# Mutating a minibinder against a helix-turn-helix regulator

A glutamate on a loop of the target met a cluster of positively charged side chains from the starting design, a 68-residue minibinder. The target was a helix-turn-helix transcriptional regulator from a Saprospiraceae bacterium, possibly a single domain of it.

Target sequence: MTINITQREKEVLNLISHEYTTTEIARKLYLSPHTIITHRRNLFVKLDVKNVAGLVRRGFEEGILIPIFKVSPQQMMSA

Starting binder: NNSALEQLSEAEKMRLFLEAFEDAAAEAKRRTEAEGYTVSPDDEDVGRLHLRLTKQLARELMERRAAQ

This is the structural model for those sequences.
């Protein structure tokens, strides 16, 4: 089975990886909390996981997420 | 210090993240159970704690690996 993650689902997954709550994600995306819960449930099914931490782990394993533990801008020593 | 992250390959960082994920799950469970909460698959507080602990432990593991 091919994993098909919609753009909206990727947005939700990214925000989950930054530790935002369902209510906060709903506010940021101008969606209802119910809509966010539906997106999360779809992600749970598609990635075969049981919770948001597992969702983030699987997102990394599948190459869907950008690395969560990037260094701070100051630590990157930008020129 | 960001030199630890620069010394590790993306594969090694992924491996250490996954190791941290398993270790942090046990700690998140212990903290939640100590408070008497019922754990569910959709409990955001449990999932966010697990993720936060994972990120903290992963950073520590990467720093130790880079110091070898």

Every structure below, like every gain, loss or tie, was computed rather than measured. Each step mutated the running best binder and was compared with it.

## Step 1: Asn2Pro

Asn2Pro left predicted binding about the same and was not kept. In the binder's first helix, Asn2 had only grazed target Met77, and proline made no lasting contact.

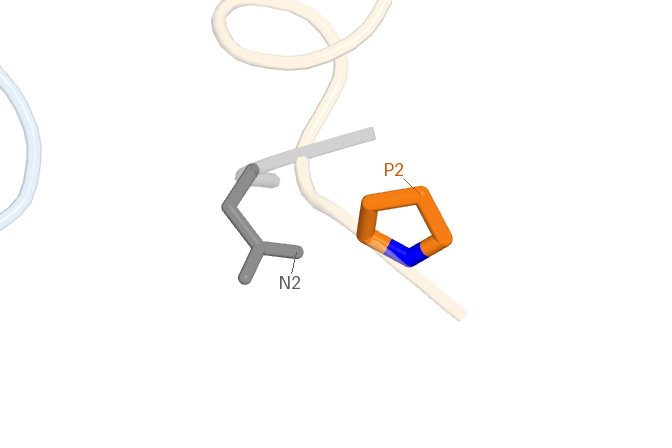
Asn2Pro, with the old binder overlaid on the new pose, the old side chain gray and the new orange; target residues, blue elsewhere, are too distant to appear. These views use one predicted model apiece and draw its polar contacts as dashes; a bond that most other predictions lack is treated as absent in the text.

## Step 2: Phe17Glu

With Phe17Glu, the design was predicted to bind far more tightly and became the running best. In the second helix, Phe17 had rested against target Phe60 and Phe69, whereas glutamate touched only Phe69. The binder shifted, bringing its Leu18 onto target Phe60, its Phe21 onto Val56 and its Val39 onto Asn51. This repositioning may have mattered more than the new charge.

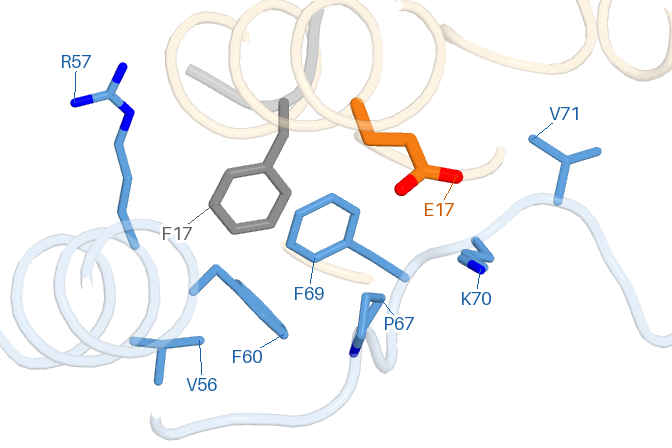
Phe17Glu, with target residues including Phe60, Pro67 and Phe69.

## Step 3: Met14Tyr + Leu18Asp + Glu44Ser

Met14Tyr + Leu18Asp + Glu44Ser was predicted to bind far more weakly. Binder Met14 had lain against target Phe60 and Pro67, but tyrosine only brushed Phe60. Asp18 exchanged leucine's packing for a salt bridge with target Arg57, close to the like charge of Glu61. Ser44 still hydrogen-bonded to target Thr22. Lost nonpolar contact and repulsion were plausible causes, though no mutation was tested alone.

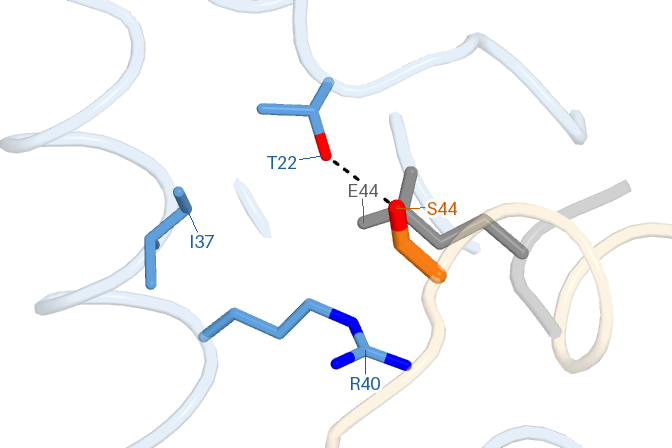
Glu44Ser beside target Thr22, Ile37 and Arg40.

## Step 4: Phe21Gly + Arg48Leu + Glu63Lys

Predicted binding was far weaker after Phe21Gly + Arg48Leu + Glu63Lys. Binder Phe21 had covered target Ala53, Val56, Arg57 and Phe69, Arg48 had lain along target Glu19 and Thr21, and Glu63 had no stable partner. The mutant could not be placed reliably, so any blame on the missing ring or arginine remained an inference.

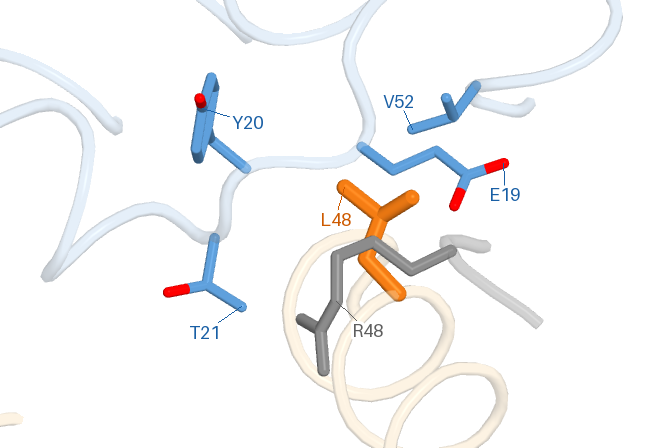
Arg48Leu with target Glu19, Tyr20, Thr21 and Val52.

## Step 5: Phe21Tyr + Glu22Asn + Asp42Asn

Phe21Tyr + Glu22Asn + Asp42Asn made little difference to computed affinity and was dropped. Tyr21 gained a hydrogen bond to the backbone of target Ala53, while Asn22 replaced a salt bridge to target Arg57 with a hydrogen bond. Binder loop position 42 stayed out of contact. Gains and losses may have cancelled.

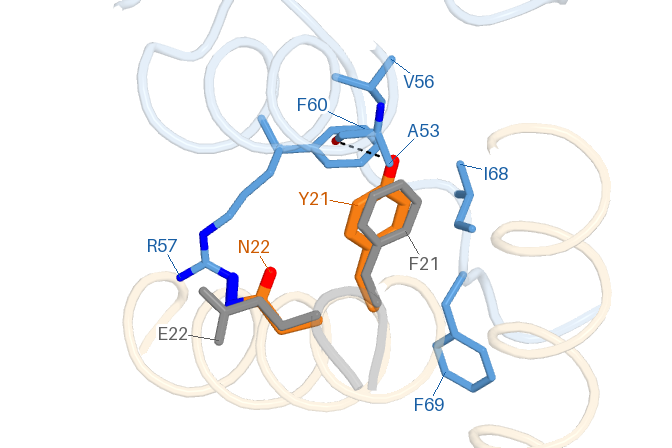
Phe21Tyr and Glu22Asn near target Ala53, Val56, Arg57 and Phe60.

## Step 6: Thr38Ile

The Thr38Ile mutant was predicted to bind about as tightly as the running best, which stood. Neither side chain at this loop position engaged the target consistently.

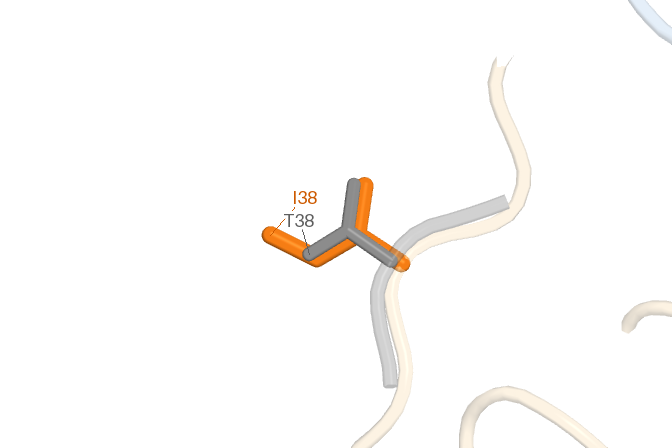
Thr38Ile, with no target residue near enough to draw.

## Step 7: Thr54Tyr

Thr54Tyr sharply weakened predicted binding. In the third helix, Thr54 had lightly touched target Ala53, and with tyrosine no dependable binding arrangement emerged. The ring was perhaps too bulky for the space.

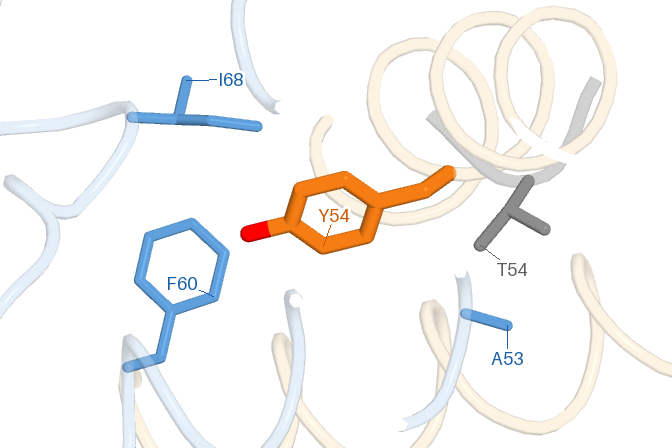
Thr54Tyr with target Ala53, Phe60 and Ile68.

## Step 8: Asn2Tyr

Modelled affinity held steady with Asn2Tyr, which was not retained. Binder Asn2 had touched target Gln75 in the running best, while tyrosine found no regular partner. As with proline, the position seemed to matter little.

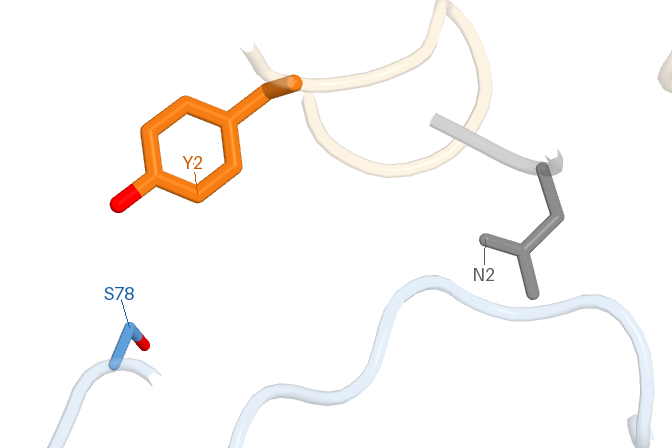
Asn2Tyr near target Ser78, with the old binder overlaid on the new pose.

## Step 9: Ala58Val

Ala58Val was predicted to bind more tightly and joined Phe17Glu in the running best. Alanine in the third helix had made no persistent contact, but valine reached target Ile68, and its extra methyl groups probably buried more nonpolar surface. Binder Lys13 and Met14 also gained contact with target Phe69, as did Glu17 with target Pro67.

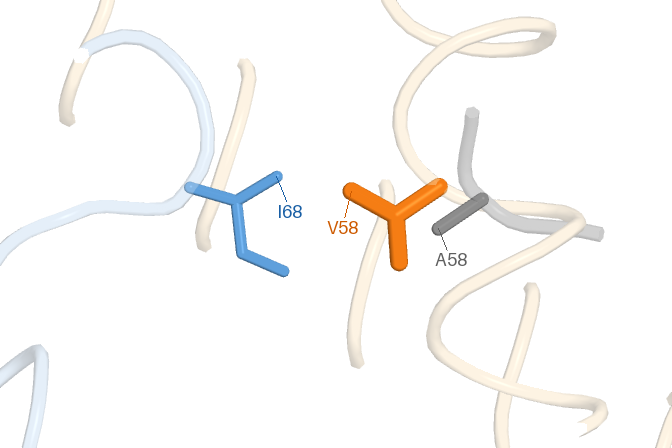
Ala58Val beside target Ile68.

## Step 10: Leu5Val

Leu5Val lowered predicted affinity. Neither residue at this first-helix position held a contact with the target, so the contacts did not explain the loss.

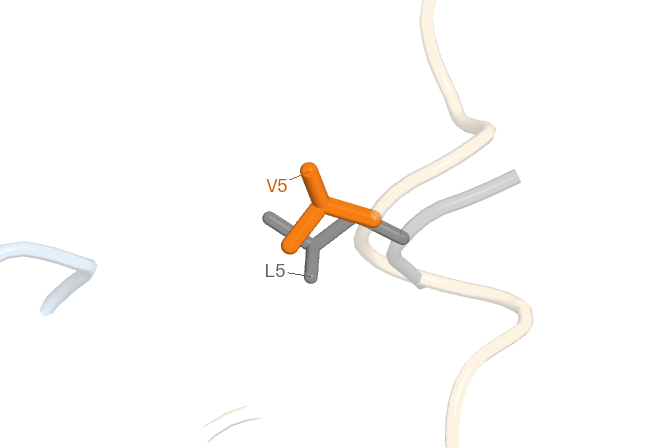
Leu5Val, with no target residue within drawing range.

## Step 11: Phe21Tyr

Carrying Phe21Tyr as its only new mutation, the design was predicted to bind far more weakly. Phenylalanine had spanned target Ala53, Val56, Arg57, Phe60 and Ile68. Tyrosine kept only Val56 and Phe60, and binder Glu22 lost its packing against target Arg57. The hydroxyl had found a backbone partner in step 5 but found none here, suggesting that its cost depended on the surrounding sequence.

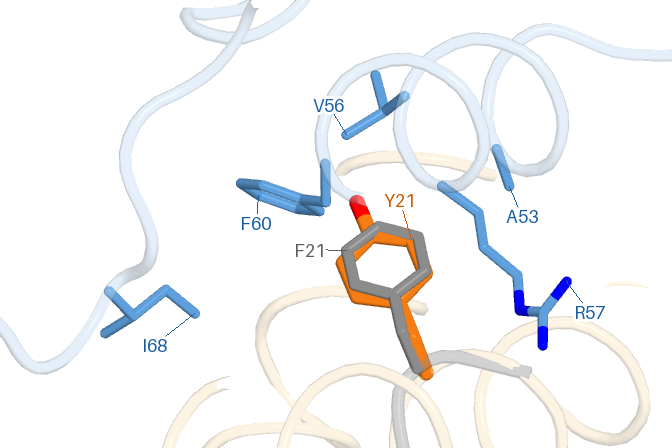
Phe21Tyr among target Ala53, Val56, Arg57, Phe60 and Ile68.

## Step 12: Leu18Ile + Ala25Gln + Lys55Ala

A large drop in computed affinity followed Leu18Ile + Ala25Gln + Lys55Ala. Binder Leu18 had contacted target Arg57, Phe60 and Glu61, but isoleucine reached only Phe60. Ala55 lost lysine's salt bridge to target Glu19 and its hydrogen bond to the backbone of target Ser17. Gln25, replacing an alanine that scarcely met the target, hydrogen-bonded to Asn51 and Arg57 there, apparently without making up the difference.

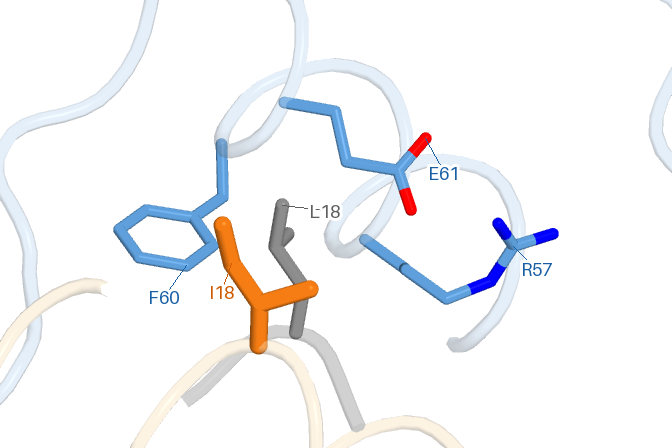
Leu18Ile with target Arg57, Phe60 and Glu61.

## Step 13: Glu17Phe + Ala24Gly + Arg59Leu

Glu17Phe + Ala24Gly + Arg59Leu was predicted to bind more tightly, and all three mutations entered the running best. Glu17 had hydrogen-bonded to the backbone of target Ile68 and Phe69, whereas the restored phenylalanine nestled against Phe60, Pro67 and Phe69. Binder position 24 had no stable contact before or after, and Leu59 lost arginine's faint touch on target Ile68 and Val71.

This reversed step 2. The ring may have fitted better with binder Val58 present, or the accompanying mutations may have supplied the gain.

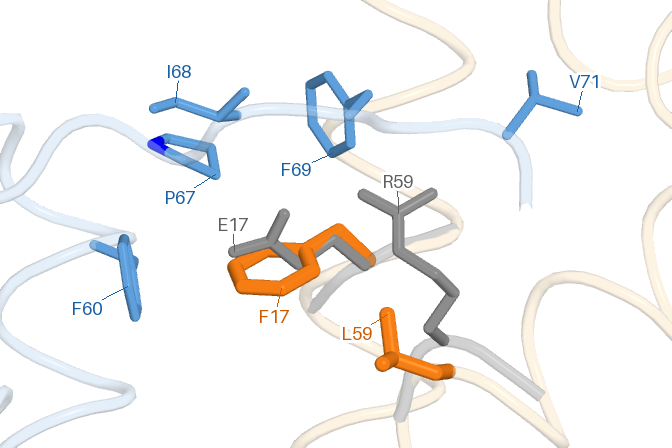
Glu17Phe and Arg59Leu with target Phe60, Pro67, Ile68, Phe69 and Val71.

## Step 14: Lys13Met + Pro41Ala + Leu51His

After Lys13Met + Pro41Ala + Leu51His, the design was expected to bind more weakly. Met13 still touched target Phe69, and Ala41 kept proline's contacts while adding a backbone hydrogen bond to target Lys50. His51 lost leucine's contact with target Glu19 and Ala53, and binder Glu44 lost its salt bridge to target Arg40. Polar histidine may have suited this partly nonpolar spot poorly, but its effect was not isolated.

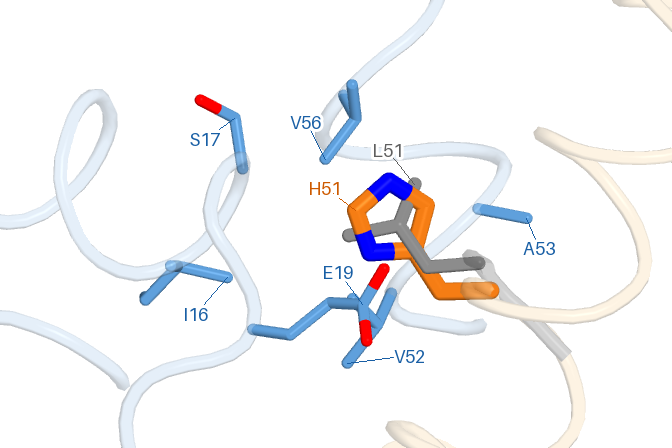
Leu51His among target Ser17, Glu19, Val52, Ala53 and Val56.

## Step 15: Glu10Met

Glu10Met made modelled binding much weaker. In the second helix, Glu10 had skimmed target Phe69, while methionine settled against Pro67. The binder moved, its Met14 and Phe17 left target Pro67, and its Leu18 lost a backbone hydrogen bond to target Arg57. The new contact seemingly displaced more useful ones.

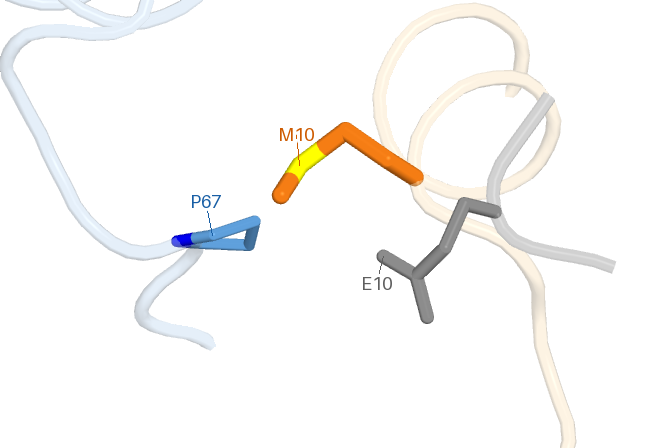
Glu10Met near target Pro67, with the old binder overlaid on the new pose.

## Step 16: Phe17Tyr

The Phe17Tyr mutant was predicted to bind more weakly. Tyrosine kept the ring's contacts with target Phe60, Pro67 and Phe69 and added Ile68, so lost packing did not explain the result. Its hydroxyl, lacking the hydrogen bonds that glutamate had eventually made here, may have been costly to bury.

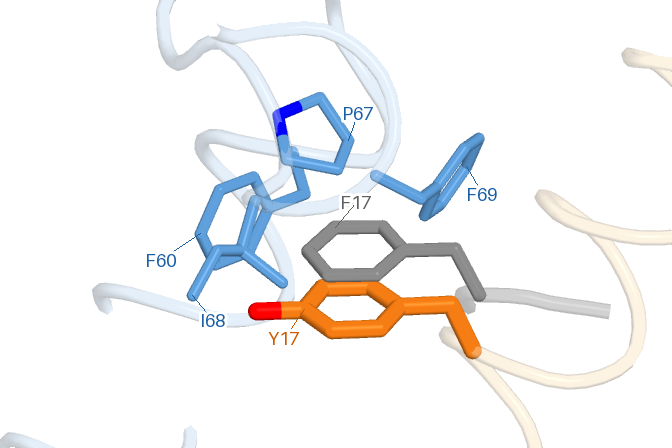
Phe17Tyr with target Phe60, Pro67, Ile68 and Phe69.

## Step 17: Asn2Gln + Lys13Trp + Arg52His

Predicted affinity fell steeply with Asn2Gln + Lys13Trp + Arg52His. Gln2 lost only marginal contacts, Trp13 reached target Pro67 as well as Phe69, and His52 traded arginine's salt bridge to target Glu19 for a hydrogen bond. The binder shifted, pulling its Phe17 off target Pro67 and Phe69. Either added bulk or lost charge could have contributed.

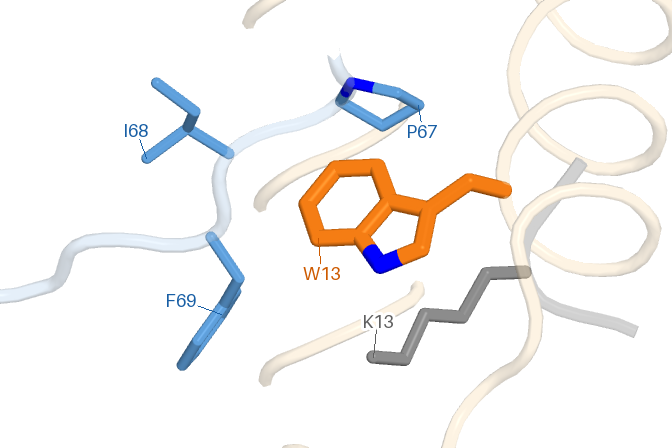
Lys13Trp near target Pro67, Ile68 and Phe69, with the old binder overlaid on the new pose.

## The final design: Ala24Gly + Ala58Val + Arg59Leu

The overall best came from step 13 and was predicted to bind far more tightly than the start. With position 17 back to phenylalanine, it differed only by Ala24Gly + Ala58Val + Arg59Leu.

Final binder: NNSALEQLSEAEKMRLFLEAFEDGAAEAKRRTEAEGYTVSPDDEDVGRLHLRLTKQLVLELMERRAAQ

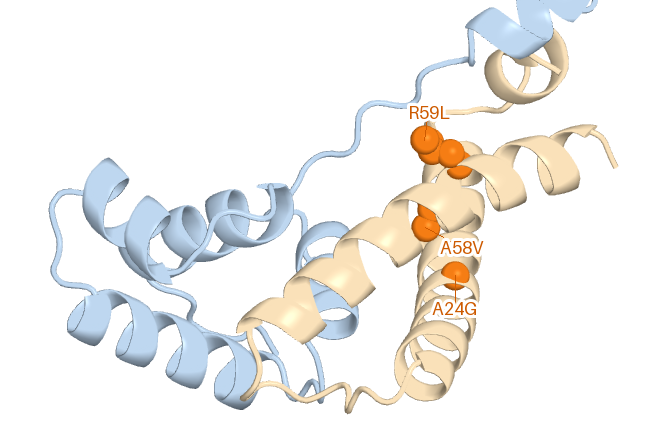
The final complex, with the target pale blue, the binder pale orange and the side chains that differ from the start as orange spheres.

## What this target wants from a binder

The predictions favored nonpolar side chains over the target surface formed by Ala53, Val56, Arg57, Phe60 and the Pro67 to Phe69 loop. The binder supplied Met14, Leu18 and Phe21, with Val58 added to reach target Ile68. Position 17 depended on context: glutamate did much better than phenylalanine early on, but the best design held phenylalanine, which beat tyrosine.

Around target Glu19, the favored designs kept the basic binder residues Arg48, Arg52 and Lys55, alongside nonpolar Leu51. Acidic Glu22 and Glu44 paired with target Arg57 and Arg40, respectively. Support for these residues came from contacts and combined mutations, so their individual weights remained uncertain.

As single mutations, the predictions disfavored tyrosine at binder positions 17, 21 and 54, methionine at 10 and, without a clear reason, valine at 5. They also disfavored combinations that replaced Leu18 or removed a positive charge facing target Glu19.